# Fitting a minibinder to a helix of a putative gamma-glutamylcyclotransferase

A tyrosine stood out from a helix at the centre of this site, with acidic side chains on one side and a lysine on the other. The target was a putative gamma-glutamylcyclotransferase from Sordariales, and the binder was a helical miniprotein of 88 residues. All structures and effects on binding described here were computed, not measured.

Target sequence: MPTNYLLEREEPKPDVYEPVYYFFYGTLMKPDILKGVLRLQTEPILRPANVYGYELTNWGQYKALIDGKPGVALAGCAYLVESLDHEYRLAKYETGAYTLKPCNIYFTDNPDGREDEEPTPGETFKYAGDAVALKEGRFDRVLWELQMGTRLPPAWGRGDEGGKTK

Starting binder: NMSVEERLLEEFEEFLEEAEEAKNAEELAEVREELAEFLEEMLEEAEEEGEDDDLLDMIEFAIYQARRDSKSKLILAIKFIIDFLEKR

This is the structural model for those sequences.
Amino acid sequence: MPTNYLLEREEPKPDVYEPVYYFFYGTLMKPDILKGVLRLQTEPILRPANVYGYELTNWGQYKALIDGKPGVALAGCAYLVESLDHEYRLAKYETGAYTLKPCNIYFTDNPDGREDEEPTPGETFKYAGDAVALKEGRFDRVLWELQMGTRLPPAWGRGDEGGKTK
Amino acid sequence: NMSVEERLLEEFEEFLEEAEEAKNAEELAEVREELAEFLEEMLEEAEEEGEDDDLLDMIEFAIYQARRDSKSKLILAIKFIIDFLEKR
């Protein structure tokens, strides 16, 4: 064993960021939006993918990812995040309205058109509030922000008024 | 009588030392659990005190980072957060 035995048992020093996939299902699937949020120099590459066990619902102009039936696919896309600064910018964009959750990402951009057989670990933004209350409630930004003690994501993609975007 | 922000910075410097000194997965898990519990308390307090959105966003981000598996990811996240707090 050479003098680098520490490197073999534990992650090397200095600490190195490991890129992580984020699954998107709303406005961040739009390359121009994602590029602006992360302040990228080049167009981001978003890969089509599925996640399972989630349901997507609309609430006003927002899409909310909530728990769904097992085995049901939800289509979206994933982006490989390459820094903690970028992770922070995404979290800030989504605000406390969403919380990060681990998810299993199944890419669908394979040459044979089939979904990946094995998932890639990643993260997604899941609605942080009560899913039942969300489905039953009417949209009211001011009331929601007061009740939740946080803010909804900015409306800076205003051309995408609540569920009107493709 | 320390503010939320002052307590965050002081405790994050302590958590950095504890994370760096963790010798195995069990010690690291203890640091992560303590950090996560602290941050959830600070988030509630920051919300009650009406702290600005940037601080609330950072605390929410820190909670996610506190639950990460790897020692090196945790240390990187803590250093990022300390830098954020010091630049405010």

The tyrosine was target Y88. In the starting model, binder M58 and F61 from helix 3 and F80 from helix 4 gathered around it. Salt bridges ringed this core, joining binder D54, D57, R68 and K79 to target K92, R151, E87 and D15, respectively. Every edit below was in the binder, and each mutant was compared with the template, meaning the best design up to that point.

## Mutant 1: S70Q and A77S

S70Q with A77S left computed binding essentially unchanged. Loop position 70 had no lasting contact with the target as either residue, and position 77 on helix 4 only grazed target L84 before and after. These marginal positions seemed tolerant of polar substitutions, and the starting design remained the template.

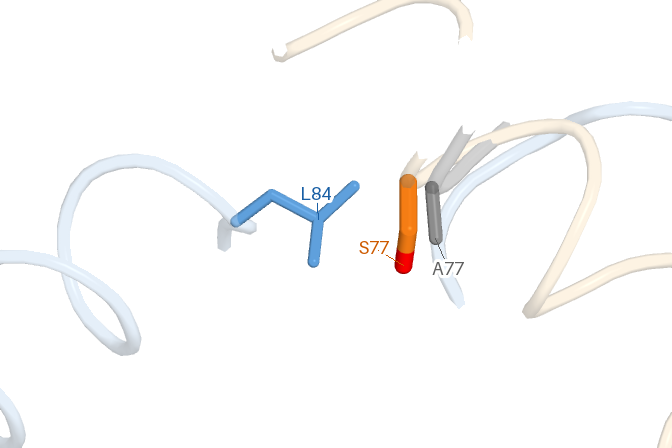
A77S beside target L84, with the old side chain in gray, the new one in orange and target residues in blue. Each close-up shows one of several predicted models, with close polar atoms joined by dashes; a bond that most other predictions lack is treated as absent in the text.

## Mutant 2: E47H and Q65M

With E47H and Q65M, computed binding went up. On helix 2, E47 had only brushed target G149, whereas histidine hydrogen-bonded to its backbone. On helix 3, Q65 had lain at the fringe of target L84 and E87, and methionine kept just the light touch on L84. Either the new hydrogen bond or a more hydrophobic neighbour for the leucine could have helped. Both edits entered the template.

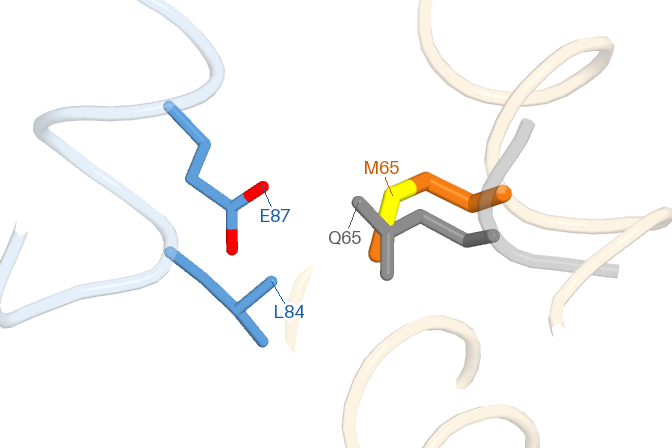
Q65M with target L84 and E87.

## Mutant 3: K79Q and F80I

The mutant carrying K79Q and F80I was predicted to bind far worse. It could not be placed reliably on the target. In the template, K79 paired with target D15 and F80 lay against target L84, D85 and Y88. Losing a charge and a broad aromatic face together probably undermined helix 4's hold, and the pair was dropped.

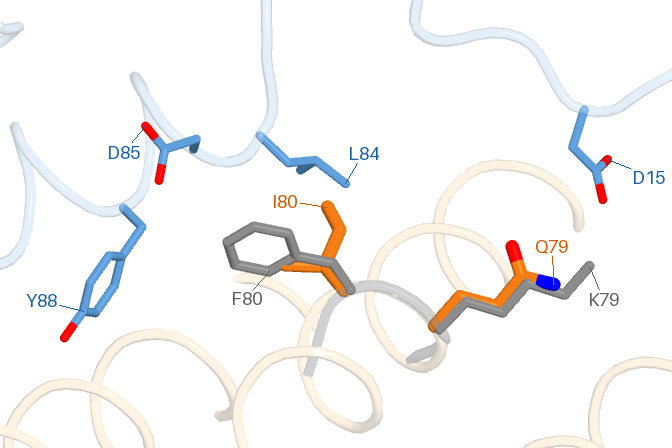
F80I and K79Q overlaid on the template's pose, with target D15, L84, D85 and Y88.

## Mutant 4: F61P and A77S

F61P plus A77S underperformed badly in silico. Phenylalanine had rested on target E87 and Y88, while proline met Y88, A91 and K92 in a shifted pose. Binder Y64 gained contacts, but the H47 hydrogen bond and the D54 salt bridge disappeared. S77 stayed peripheral and had been tolerated in mutant 1, so suspicion fell on proline, which removes the ring and tends to distort a helix. The template was retained.

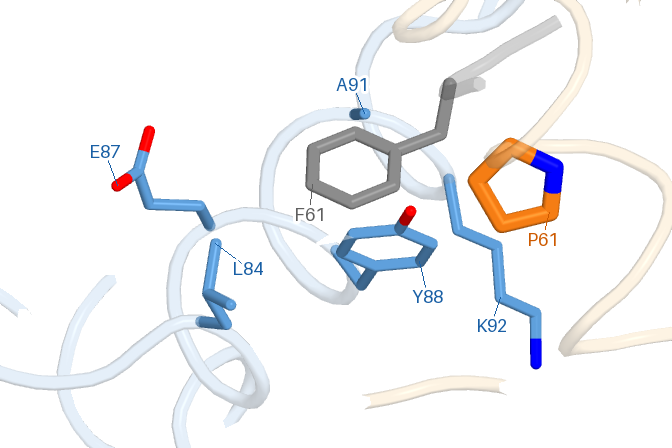
F61P among target L84, E87, Y88, A91 and K92.

## Mutant 5: F61Y and R68H

Computed binding fell steeply with F61Y and R68H. The binder moved, leaving Y61 against target Y88 and A91 and away from E87. Loop residue 68 gave up its salt bridge to E87 and merely skimmed target L100 and E123, although binder K73 picked up E87. The added hydroxyl may have fitted poorly, or the arginine may have been missed. Neither edit was kept.

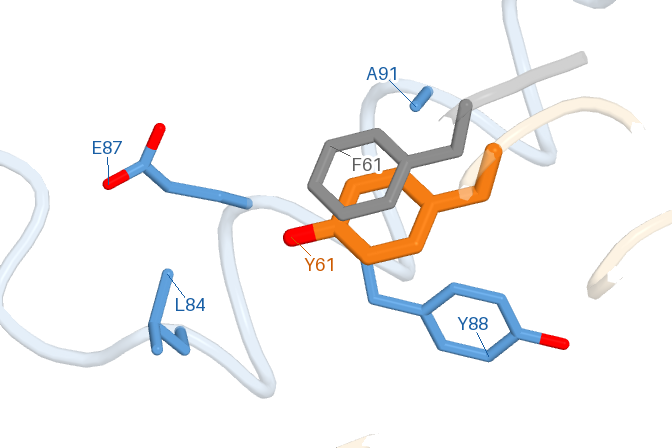
F61Y with target L84, E87, Y88 and A91.

## Mutant 6: D54R and F61W

The combination of D54R and F61W was computed to be strongly unfavorable. No dependable binding arrangement emerged. On helix 3, D54 had paired with target K92, so arginine would have turned attraction into repulsion, and tryptophan may have been too bulky for the space beside target E87 and Y88. The template stood.

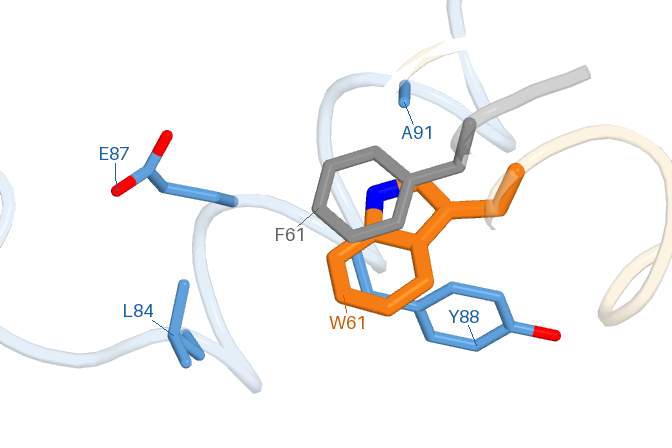
F61W with target L84, E87, Y88 and A91.

## Mutant 7: F61M and K79R

F61M together with K79R sent computed binding sharply down. Although both edits looked conservative, the binder's placement became uncertain. Methionine lacks the flat ring that had lain on target E87 and Y88, and arginine presents its charge in a different geometry from the lysine that had reached target D15. Either could have mattered, and both were discarded.

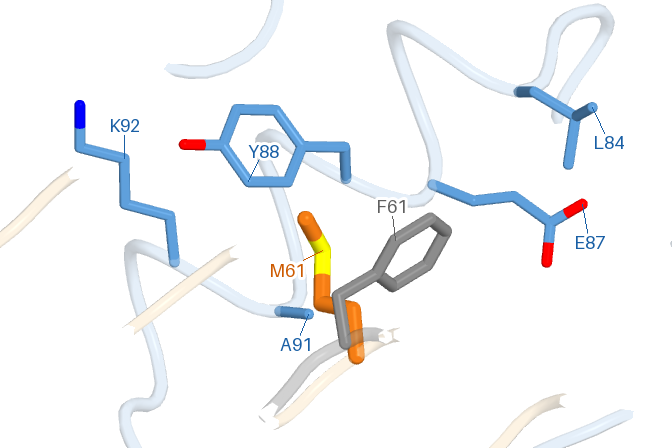
F61M superimposed on the template's pose, with target L84, E87, Y88, A91 and K92.

## Mutant 8: M58I and E60R

The M58I and E60R mutant outperformed the template in silico. Isoleucine preserved the contact with target Y88, and neighbouring binder D57 now leaned on that ring too, while losing its bridge to target R151. On the same helix, E60 had hydrogen-bonded to target T150 and the G96 backbone, whereas arginine simply lay against G96. A closer fit around Y88 may have outweighed the lost polar bonds, though neither edit was tested alone. This became the template.

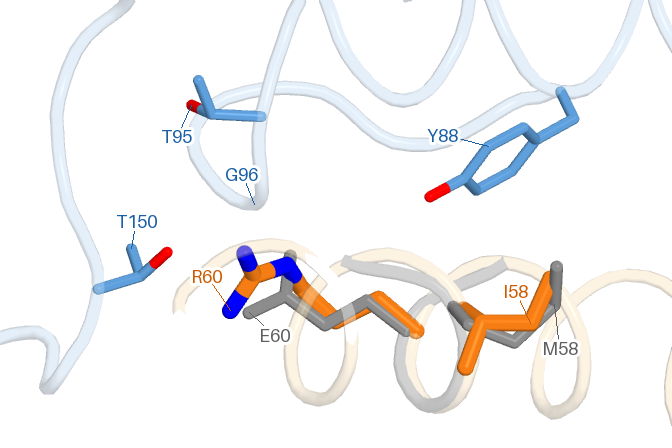
E60R and M58I with target Y88, T95, G96 and T150.

## Mutant 9: I58T and S72D

I58T and S72D produced a design predicted to bind worse. Threonine replaced nonpolar contact with target Y88 by a hydrogen bond, and binder D57 left the ring. On helix 4, S72 had skirted target D15, but aspartate made no persistent contact, and binder L76 moved from target D15 and V16 to L84. Reduced hydrophobic cover and repulsion between the aspartates were both plausible causes. The template did not change.

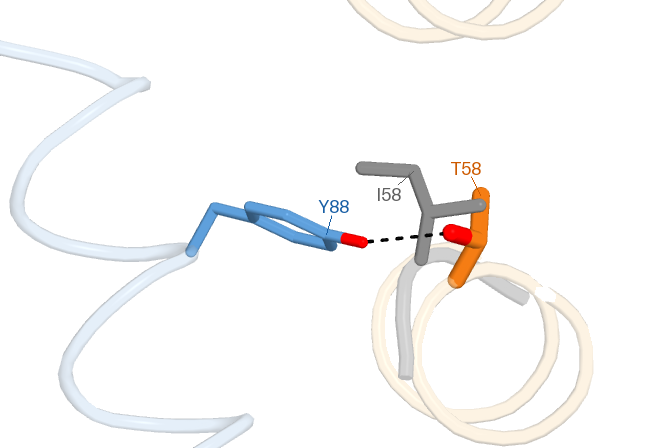
I58T beside target Y88.

## Mutant 10: R68Y and K79M

Introducing R68Y and K79M lowered computed binding drastically. The model offered no trustworthy pose. In this template R68 only brushed target L100, while K79 still paired with target D15, so the missing lysine was the more obvious suspect. Trouble from the tyrosine could not be excluded, and both edits were set aside.

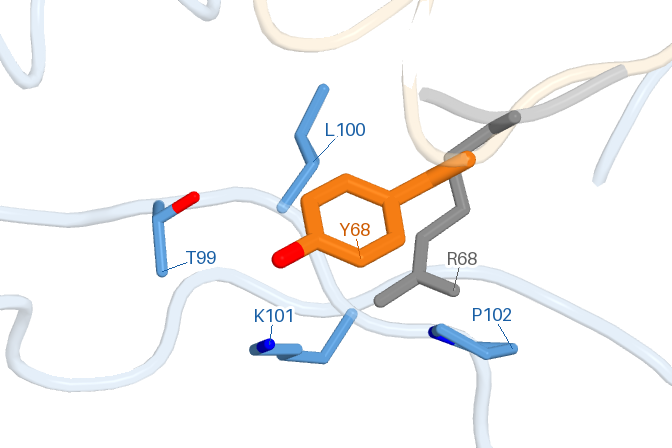
R68Y overlaid on the template's pose, with target T99, L100, K101 and P102.

## Mutant 11: D53A and R68K

D53A with R68K performed about the same in silico. Alanine on helix 3 surrendered a salt bridge to target R151, while K68 formed one with target E123, and binder Y64 gained contact with target A91. These changes may have cancelled, or such exposed charge pairs may have counted for little. Neither edit was carried forward.

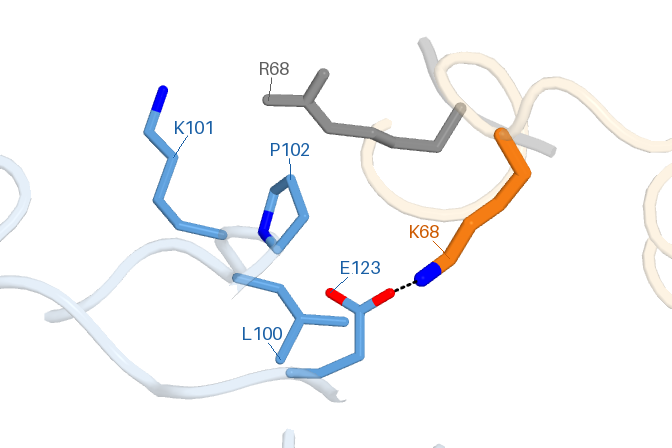
R68K near target L100, K101, P102 and E123.

## Mutant 12: A29L and S72K

A29L and S72K were computed to be favorable. Position 29 on helix 2 stayed clear of the target, so any contribution was presumably indirect. K72 reached lightly along target P14, D15 and V16, bringing positive charge to an acidic loop. Elsewhere, binder D57 gained a bridge to target K92 and Y64 met target A91, while L76 lost target V16. The contacts did not single out a cause. Both edits joined the template.

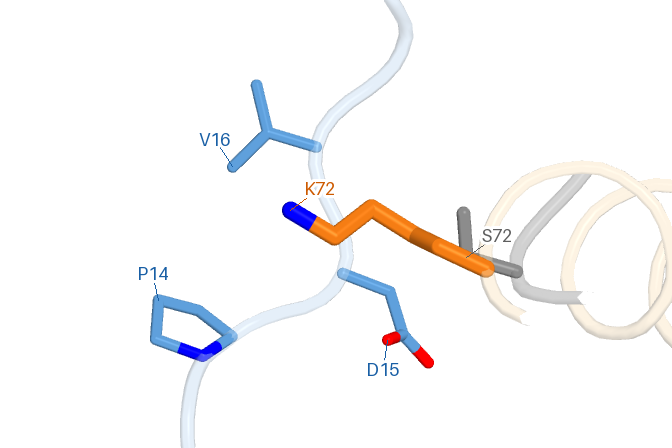
S72K alongside target P14, D15 and V16.

## Mutant 13: F61K and L76V

With F61K and L76V, the binder was predicted to bind much worse. It found no convincing position on the target. Lysine put a flexible, charged chain where the ring had covered target E87 and Y88, and valine shortened the helix 4 side chain that had rested on target D15. Both probably cost packing, and the template was kept.

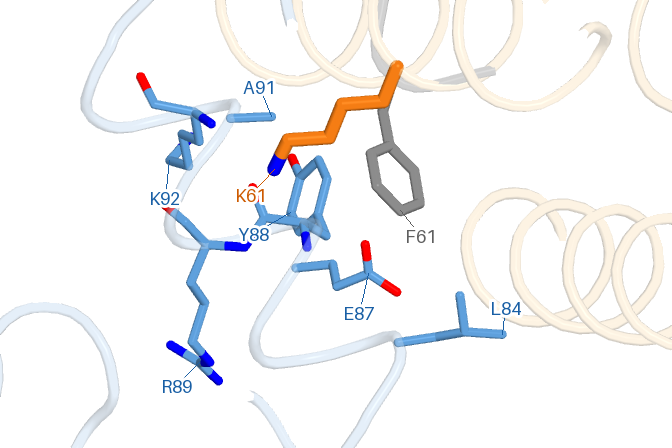
F61K superimposed on the template's pose, with target L84, E87, Y88, R89, A91 and K92.

## Mutant 14: D53Y and F61I

The D53Y and F61I mutant underperformed by a wide margin in silico. Position 53, unengaged in this template, now laid a tyrosine against target R151. I61 contacted target Y88, A91 and K92 but not E87, and binder D57 and I58 both came away from Y88. The branched side chain apparently failed to reproduce the packing around phenylalanine, and the pair was not adopted.

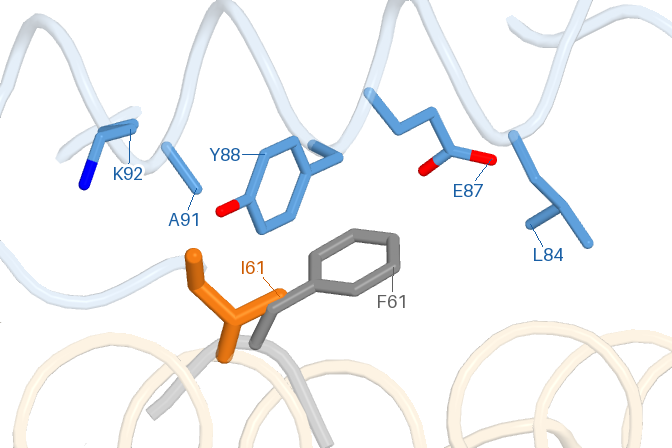
F61I among target L84, E87, Y88, A91 and K92.

## Mutant 15: K72S and F80E

K72S combined with F80E brought computed binding far down. Serine only grazed target P14, and E80 retained a faint contact with target L84 where phenylalanine had covered L84, D85 and Y88. The pose shifted, and binder F84 also left Y88. Earlier templates had accommodated S72, so the likelier cause was a carboxylate on a hydrophobic patch next to acidic D85. The template stayed.

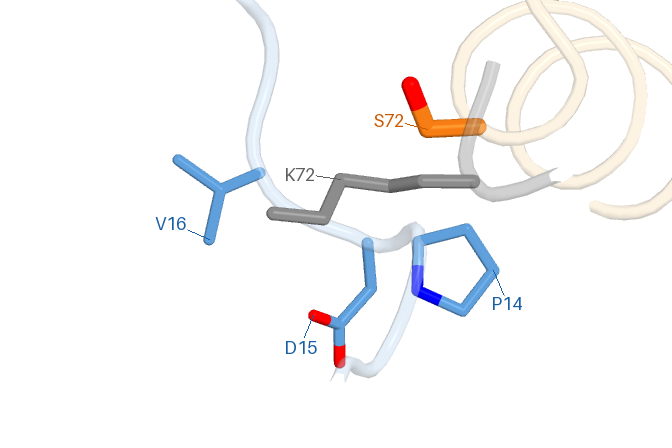
K72S with target P14, D15 and V16.

## What this target wants from a binder

The best design was mutant 12, which carried A29L, E47H, M58I, E60R, Q65M and S72K. It had a confidently modelled interface and was predicted to bind far better than the start.

Final binder: NMSVEERLLEEFEEFLEEAEEAKNAEELLEVREELAEFLEEMLEEAHEEGEDDDLLDIIRFAIYMARRDSKKKLILAIKFIIDFLEKR

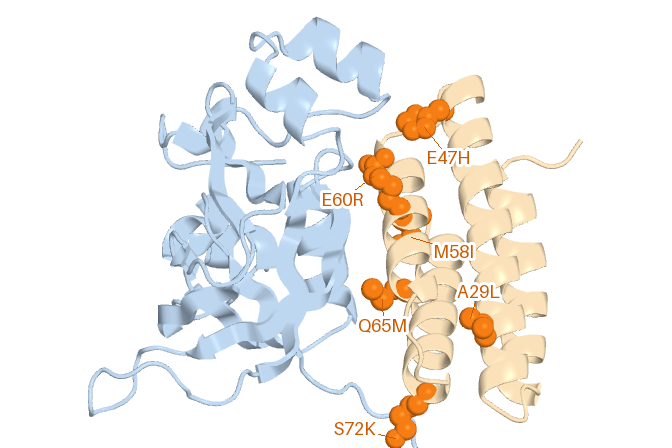
The whole final complex, with the target in pale blue, the binder in pale orange and side chains that differ from the start as orange spheres.

Above all, the predictions favored nonpolar cover for target Y88, supplied by binder I58, F61, F80 and F84. Every mutant that replaced F61 or F80 was computed to be far worse, even with another aromatic at 61, although each also carried a second edit. Beside this core, binder Y64 lay across target A91, T99 and L100 and hydrogen-bonded to the Y98 backbone, while R60 rested on target G96.

At the rim, the predictions favored complementary charge, with binder D54 and D57 facing target K92, and K72 and K79 near the D15 loop, where L76 added packing. All mutants lacking K79 fared poorly in silico, again with partner edits, though its salt bridge was not among the final model's main contacts. R68 paired with target E87 in that model, but its partners varied, and a mutant with lysine there was tolerated. The changes to avoid, on these predictions, were proline in helix 3, like charges facing target K92 or D15, and polar or reshaped side chains in the cluster around Y88.